# Designing a minibinder against a DUF493 domain-containing protein

The target is a DUF493 domain-containing protein from unclassified bacteria, possibly one domain of a larger chain.

Target sequence: MTMAASKNQKPTIEYPCPWAFKVIGREEAAVCRAIDQCLADCLADGADGAGGGAERGARITVGRTSSGGKYVSVNLELRVDSEQERNALFQALANRPEVRIVI

Starting minibinder, 83 residues: NEYSEDEAIEYFVEYLEKLGGTYEFNYWLQELAFSVLPKAKNKEEFIELFRKKLKEVFGLEQSDKQLEIFYIVFKYVYKSKNQ

The two are predicted to dock like this:
Amino acid sequence: MTMAASKNQKPTIEYPCPWAFKVIGREEAAVCRAIDQCLADCLADGADGAGGGAERGARITVGRTSSGGKYVSVNLELRVDSEQERNALFQALANRPEVRIVI
Amino acid sequence: NEYSEDEAIEYFVEYLEKLGGTYEFNYWLQELAFSVLPKAKNKEEFIELFRKKLKEVFGLEQSDKQLEIFYIVFKYVYKSKNQ
């Protein structure tokens, strides 16, 4: 897996850049709260700790409910300032119990 | 489709857990799928195009089941993004 993926096909991404996460879980409100918490944890500024997502222009919009009704997709769009920041957000989101998968 | 979106999401999660995949792999898998989805006229064409791309890019061989799972999941995500 990792050997085949890493060498010839990795895109070069210049930061800062707009980024879009698709966050899929069972309950819309729970997913939205999880996203808010991850933004606060990963993007907190030292002064107030709660404004990081807003400073990145974070927008949370509800996407589609899956055909069987078990899942909802929630879109998170924001500016990411580095690969490390993007990866930290991904990992925080992926580790939330409210979140089934982040794409 | 043989699988519902609910079922496909569950199988996809199992797939990623078995791989122990990184965000980097998930990102590239998604980008590859999104490069193929708009070019494919239907599920069957997506599967054949994506099979080739996965082998070329990742050196991966995928079963018909897994390729259908990929189609359903990435189509669901693609529609959510573009709708």

The site spans target strands bearing Trp19, Phe21, Lys22, Ile24, Arg64, Arg100, Ile101 and Ile103, a helix bearing Arg86 and Phe90, and loops that include Lys10, Pro11 and the stretch from Thr65 to Tyr71. The binder faces it with helices 1, 2 and 4.

No affinities have been measured here; every structure and outcome is a computed prediction. Each candidate is made from the running best, initially the starting design, and compared with it. All substitutions are in the binder.

## 1. Lys79Glu

Lys79Glu is predicted to boost binding. On helix 4, the lysine places a positive charge near target Arg64, whereas glutamate forms a salt bridge with it. Turning repulsion into attraction plausibly explains the gain, and this candidate becomes the running best.

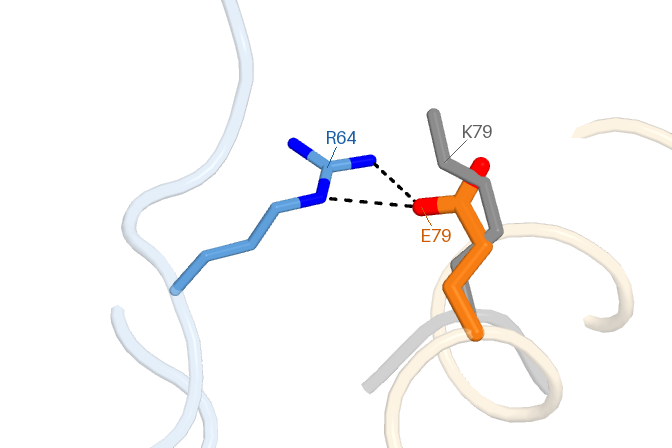
Lys79Glu beside target Arg64, with the old side chain gray, the new one orange and target residues blue, as in all close-ups. In every panel, a dashed line is a polar contact in that particular model; some don't hold up in repeat predictions, and the text doesn't count them.

## 2. Asn1Gln, Lys41Ser and Glu79Lys

With Asn1Gln, Lys41Ser and Glu79Lys, predicted affinity is much lower. Loop positions 1 and 41 have no lasting target contact before or after. Lys79 again puts like charge beside target Arg64, making it the likeliest cause, though the other substitutions may contribute. Glu79 stays.

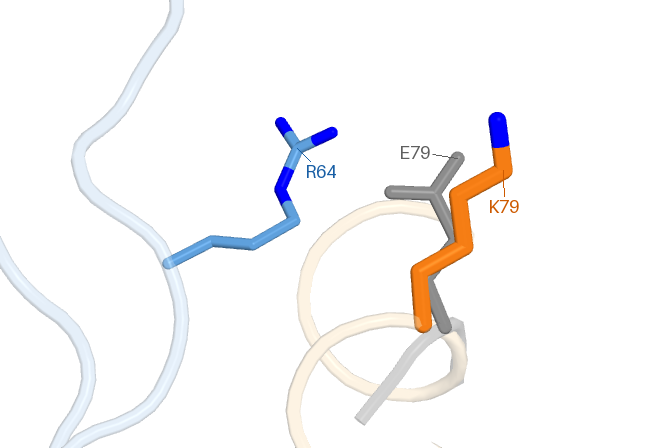
Glu79Lys and target Arg64.

## 3. Glu48Lys, Gln62Leu and Glu79Lys

Together, Glu48Lys, Gln62Leu and Glu79Lys are predicted to diminish binding sharply. Neither position 48 on helix 3 nor loop position 62 engages the target in either form. This time Lys79 makes no persistent contact, but the bridge to target Arg64 is again missing, which strengthens the case for keeping glutamate.

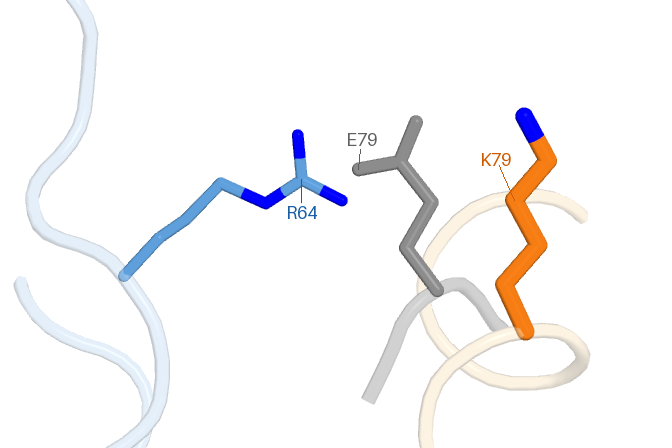
Position 79 with Glu79Lys, next to target Arg64.

## 4. Tyr23Asn

Tyr23Asn leaves predicted binding greatly reduced. On helix 2, tyrosine hydrogen-bonds to target Trp19 and lies against that residue, Phe21, Arg86 and Phe90. Asparagine may be too short to span this patch, but the candidate cannot be placed reliably on the target, so its contacts are unknown. It is discarded.

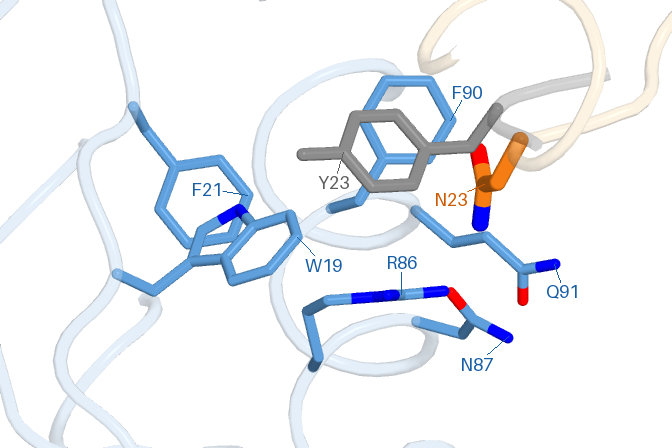
Tyr23Asn near target Trp19, Phe21, Arg86 and Phe90, with the candidate overlaid on the earlier pose.

## 5. Glu10Thr and Tyr23His

Predicted affinity is lower with Glu10Thr and Tyr23His. On helix 1, threonine preserves the hydrogen bond to target Tyr71 but loses the salt bridge to target Arg100. Histidine retains only target Phe90 among the tyrosine's partners. Either loss could matter, and neither substitution is kept.

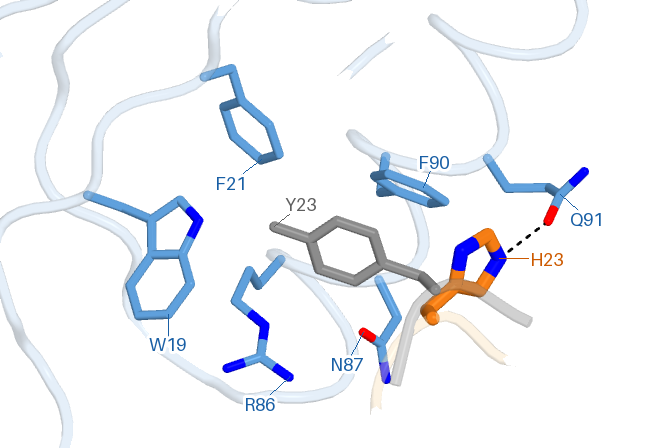
Tyr23His among target Trp19, Phe21, Arg86 and Phe90.

## 6. Trp28Tyr

Trp28Tyr leaves predicted binding essentially unchanged. The helix 2 tryptophan rests on target Lys10 and Pro11, while tyrosine touches just the proline. A smaller aromatic ring appears sufficient here, but offers no advantage, so Trp28 remains.

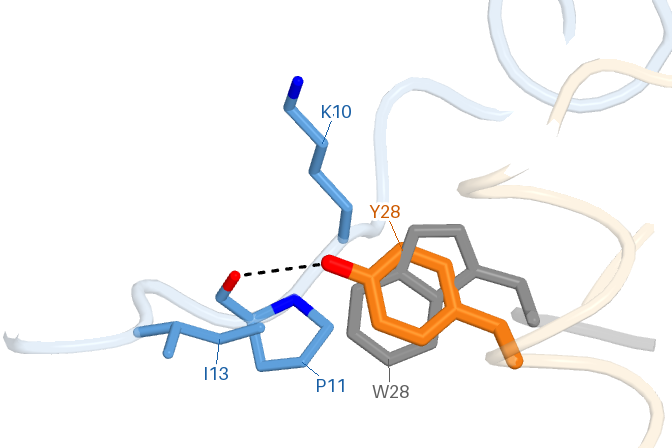
Trp28Tyr beside target Lys10, Pro11 and Ile13.

## 7. Val13Ala and Val77Leu

With Val13Ala and Val77Leu, predicted binding is improved. Alanine on helix 1 keeps valine's contacts with target Arg100 and Ile101. On helix 4, leucine maintains contact with target Lys22 and also reaches Ile24. Elsewhere, binder Glu17 gains a salt bridge to target Arg100, and binder Asn26 meets target Ile103.

Less bulk at one position and more at the other may seat the helices better, though their contributions cannot be separated. Both enter the running best.

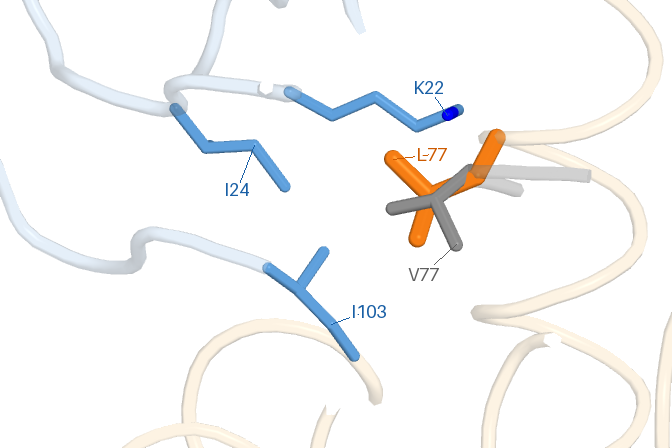
Val77Leu with target Lys22, Ile24 and Ile103.

## 8. Tyr76Phe

Predicted affinity is about the same with Tyr76Phe. Removing the hydroxyl from this helix 4 residue costs hydrogen bonds to the backbone of target Arg64 and Ser73. The ring still lies against target Arg64, Ser66 and Ser73, and adds Ile24 and Thr65, so packing may compensate. The running best keeps tyrosine.

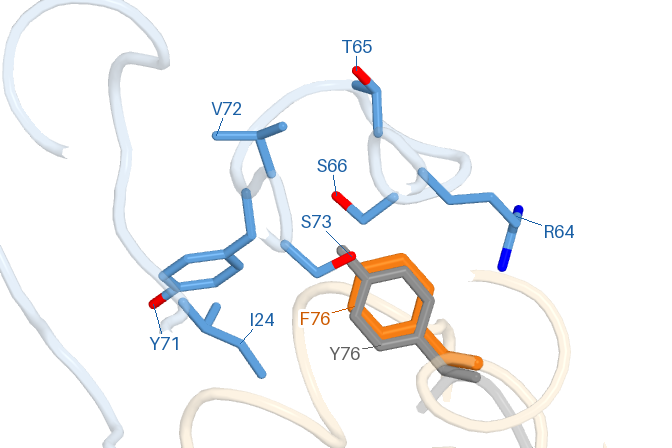
Tyr76Phe amid target Ile24, Arg64, Thr65, Ser66 and Ser73.

## 9. Ala13Leu and Tyr23Lys

Ala13Leu with Tyr23Lys is predicted to diminish binding. Leucine touches the same target residues as alanine, but binder Glu10 and Glu17 lose their bridges to target Arg100, perhaps through crowding. Lysine contacts only target Asn87 and Phe90, giving up most of the tyrosine's patch, and its charge may suit nearby Arg86 poorly. The pair is dropped.

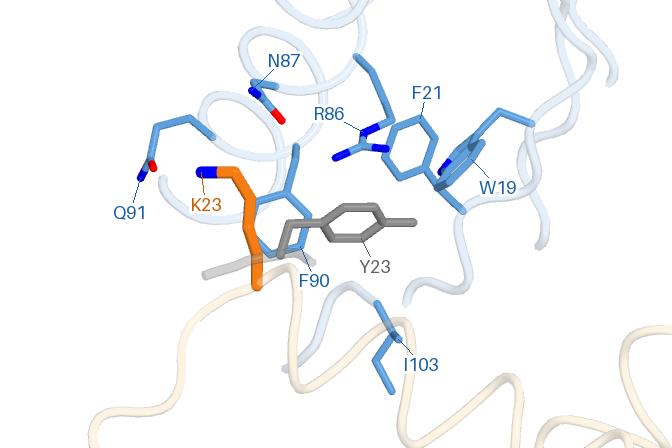
Tyr23Lys near target Trp19, Arg86, Asn87 and Phe90.

## 10. Gln62Val

Gln62Val makes no appreciable difference to predicted binding. Neither side chain at this loop position holds a contact with the target, which fits the neutral result. Glutamine is retained.

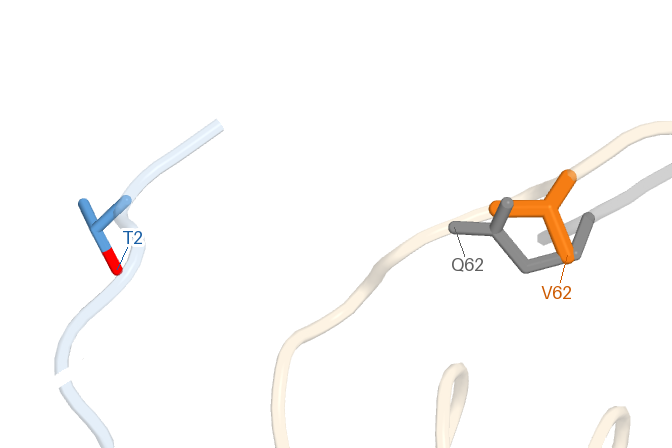
Gln62Val and target Thr2.

## 11. Glu10Gln and Leu16Asp

Predicted binding is reduced by Glu10Gln and Leu16Asp. Like threonine earlier, neutral glutamine keeps the hydrogen bond to target Tyr71 without the bridge to Arg100. On helix 1, Leu16 only grazes target Ile101, and aspartate makes no lasting contact. Binder Tyr23 also loses target Trp19 and Phe21. The charge at position 10 probably matters, but it is not tested alone. The running best stands.

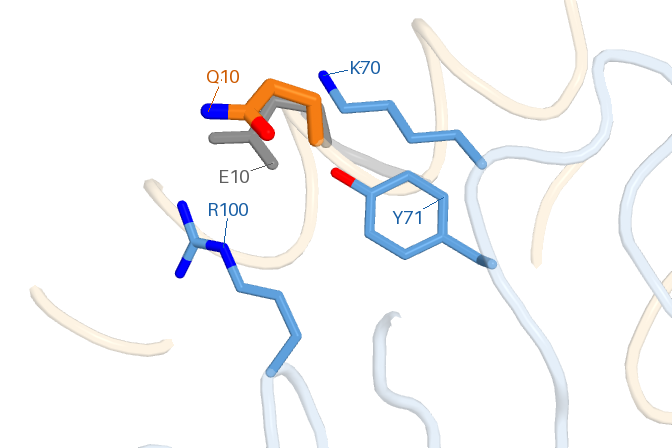
Glu10Gln with target Lys70, Tyr71 and Arg100.

## 12. Asp6Phe and Lys81Asn

With Asp6Phe and Lys81Asn, predicted affinity is far lower. Asp6 on helix 1 hydrogen-bonds to target Ser66 and the backbone of Gly68 and Lys70. Phenylalanine leans on target Lys70 and Tyr71 but cannot supply those bonds.

On helix 4, Asn81 removes a like charge beside target Lys22, yet hardly touches it or Asn75. Losing the polar grip on the loop seems the likelier cause, and both substitutions are rejected.

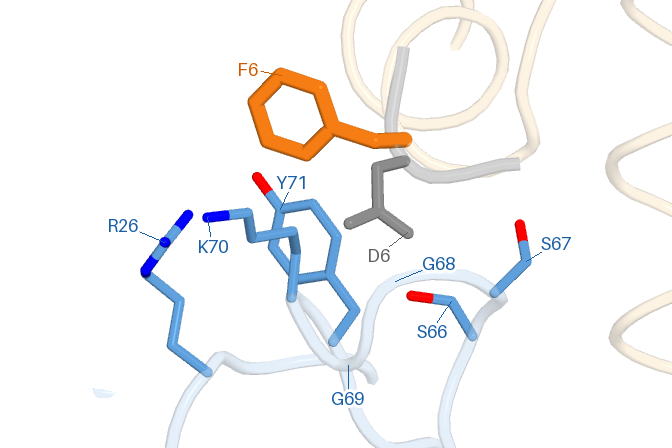
Asp6Phe against the target loop from Ser66 to Tyr71.

## 13. Glu5Phe and Phe58Ser

Glu5Phe and Phe58Ser are predicted to diminish binding greatly. Glu5 on helix 1 forms a salt bridge with target Arg64 and a hydrogen bond to the backbone of Ser67; phenylalanine merely rests on Ser66. On helix 3, Ser58 loses the contact with target Gln9, and removing a large hydrophobic residue might also loosen the binder's fold. Neither is carried forward.

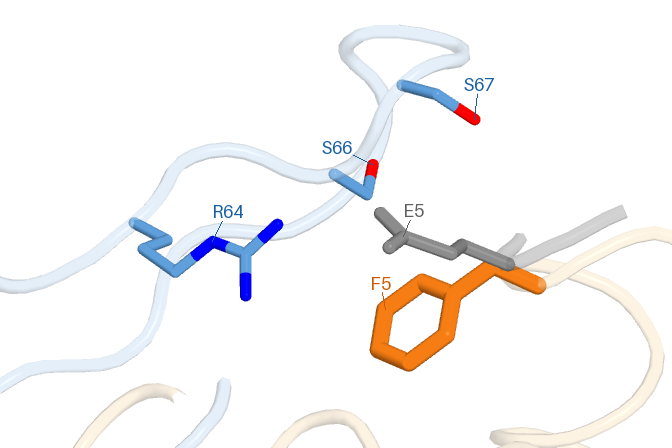
Glu5Phe beside target Arg64, Ser66 and Ser67.

## 14. Glu5Met and Ile9Tyr

Predicted binding is severely reduced with Glu5Met and Ile9Tyr. Methionine lacks the charge that pairs with target Arg64, and tyrosine adds bulk where Ile9, also on helix 1, meets target Tyr71. No dependable bound arrangement emerges, so these explanations remain conjecture. The candidate is set aside.

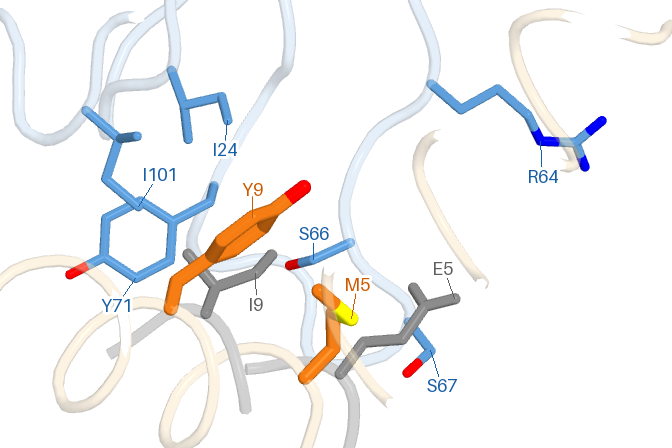
Glu5Met and Ile9Tyr near target Arg64, Ser67 and Tyr71.

## 15. Glu17Ile and Tyr23Gln

Glu17Ile with Tyr23Gln leaves predicted affinity about level. On helix 1, isoleucine gives up the salt bridge and just brushes target Arg100. Glutamine loses target Trp19 and Ile103, but still contacts Phe21 and Phe90 and now hydrogen-bonds to Arg86.

Position 23 evidently need not be aromatic, and glutamine's extra length may explain why it fares better than asparagine. The two substitutions could also offset each other. Neither is adopted from this candidate.

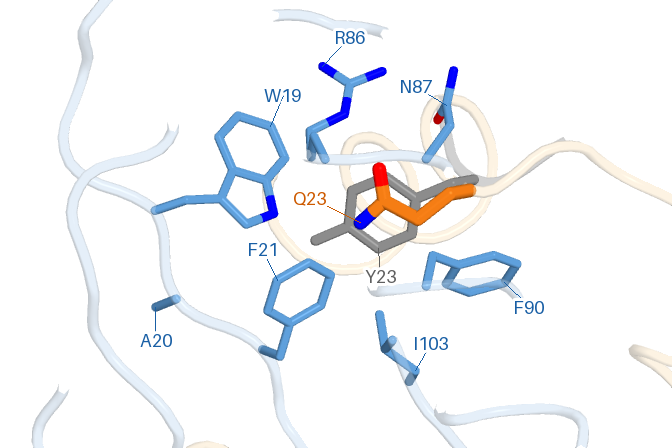
Tyr23Gln with target Trp19, Phe21, Arg86 and Phe90.

## 16. Tyr23Gln, Tyr76Phe and Lys81Glu

Predicted affinity is higher with Tyr23Gln, Tyr76Phe and Lys81Glu. Glutamine again touches target Phe21 and Phe90 and hydrogen-bonds to Arg86. Phe76 gives up its backbone hydrogen bonds while lying along target Arg64, Thr65, Ser66 and Ser73. Glu81 replaces repulsion from target Lys22 with a salt bridge, and binder Asn26 gains a hydrogen bond to the backbone of target Val102.

Since the first two substitutions appeared in neutral candidates, the charge reversal is an attractive explanation, although it is never isolated. All three join the running best.

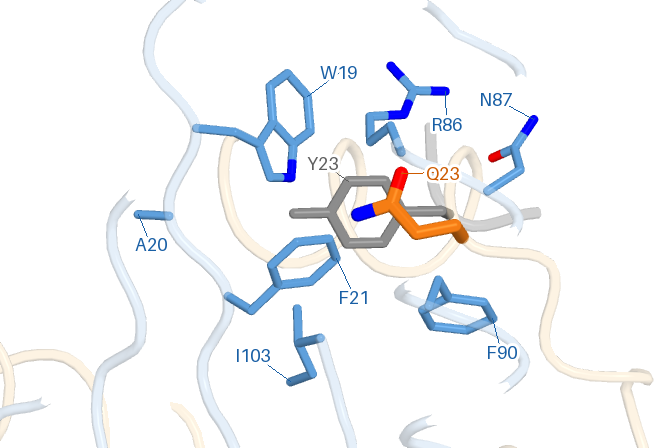
Tyr23Gln facing target Phe21, Arg86 and Phe90.

## 17. Ile9Ser, Glu31Ile and Val57Leu

The combination of Ile9Ser, Glu31Ile and Val57Leu is predicted to diminish binding. Serine still touches target Tyr71, though with less nonpolar surface. Position 31 on helix 2 stays out of contact, and position 57 on helix 3 loses a marginal touch with target Ser6. These contacts do not clearly explain the decline. The running best is unaltered.

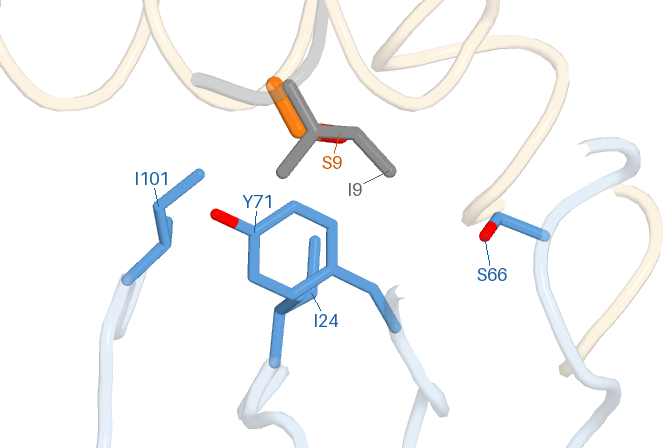
Ile9Ser near target Ile24, Ser66, Tyr71 and Ile101.

## 18. Tyr27Phe and Phe76Thr

With Tyr27Phe and Phe76Thr, predicted affinity is much lower. Either ring at position 27 on helix 2 rests on target Trp19. Thr76, however, keeps only target Arg64 and loses Thr65, Ser66 and Ser73. Given that tyrosine and phenylalanine both serve at 76, the missing ring is the probable cause. Both substitutions are discarded.

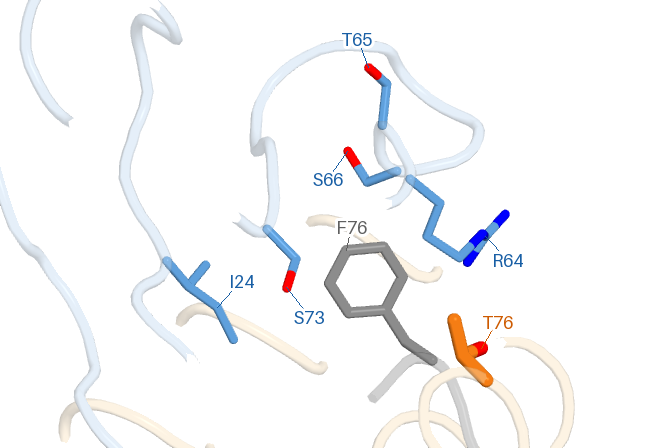
Phe76Thr beside target Arg64, Thr65, Ser66 and Ser73.

## 19. Phe12Gln, Gln23Arg and Leu77Gly

Phe12Gln, Gln23Arg and Leu77Gly leave predicted binding reduced. On helix 1, Gln12 keeps target Ile101 but loses Ile103. Arg23 abandons target Phe21, Arg86 and Phe90 and only skims Gln91. Gly77 loses target Ile24 and scarcely meets Lys22 or Ile103. The binder also shifts on the target, so no single substitution can be blamed, and none is kept.

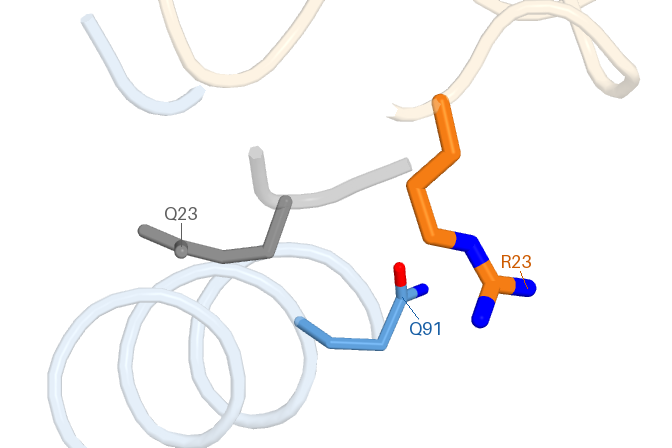
Gln23Arg and target Gln91, with the previous binder overlaid on the new pose.

## The resulting design

Candidate 16 is the overall best, carrying Val13Ala, Tyr23Gln, Tyr76Phe, Val77Leu, Lys79Glu and Lys81Glu. Its interface is modelled with confidence, and its predicted binding is greatly improved over the start.

Final sequence: NEYSEDEAIEYFAEYLEKLGGTQEFNYWLQELAFSVLPKAKNKEEFIELFRKKLKEVFGLEQSDKQLEIFYIVFKFLYESENQ

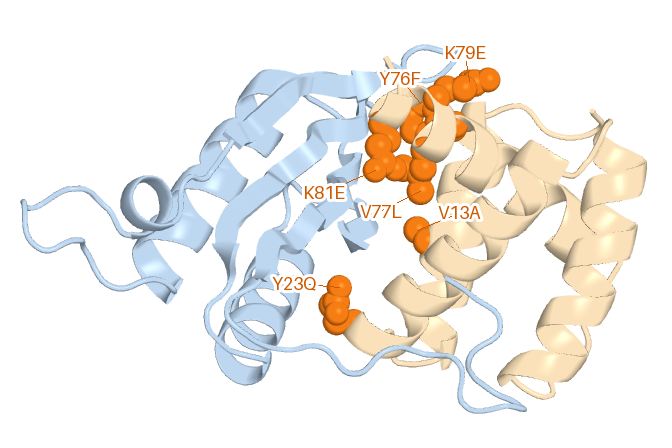
The final complex, with the target pale blue, the binder pale orange and side chains that differ from the start as orange spheres.

## What this target wants from a binder

The predictions favor acidic side chains opposite the target's positive charges: binder Glu79 and Glu5 at Arg64, Glu10 at Arg100, and Glu81 at Lys22. Only the benefit of Glu79 is shown in isolation, and Glu17 appears more expendable. Binder Asp6 supplies hydrogen bonds to the target's Ser66 to Lys70 loop.

For packing, they favor an aromatic ring at binder position 76, leucine at 77 together with alanine at 13, and retention of Ile9 and Phe12. Position 23 accepts tyrosine or glutamine, both of which reach target Phe21, Arg86 and Phe90, while position 28 accepts tryptophan or tyrosine.

They disfavor asparagine at 23 and, from candidates with several substitutions, positive charge at 23 or 79, hydrophobic replacements at 5 or 6, neutral residues at 10, and small side chains at 9, 76 or 77.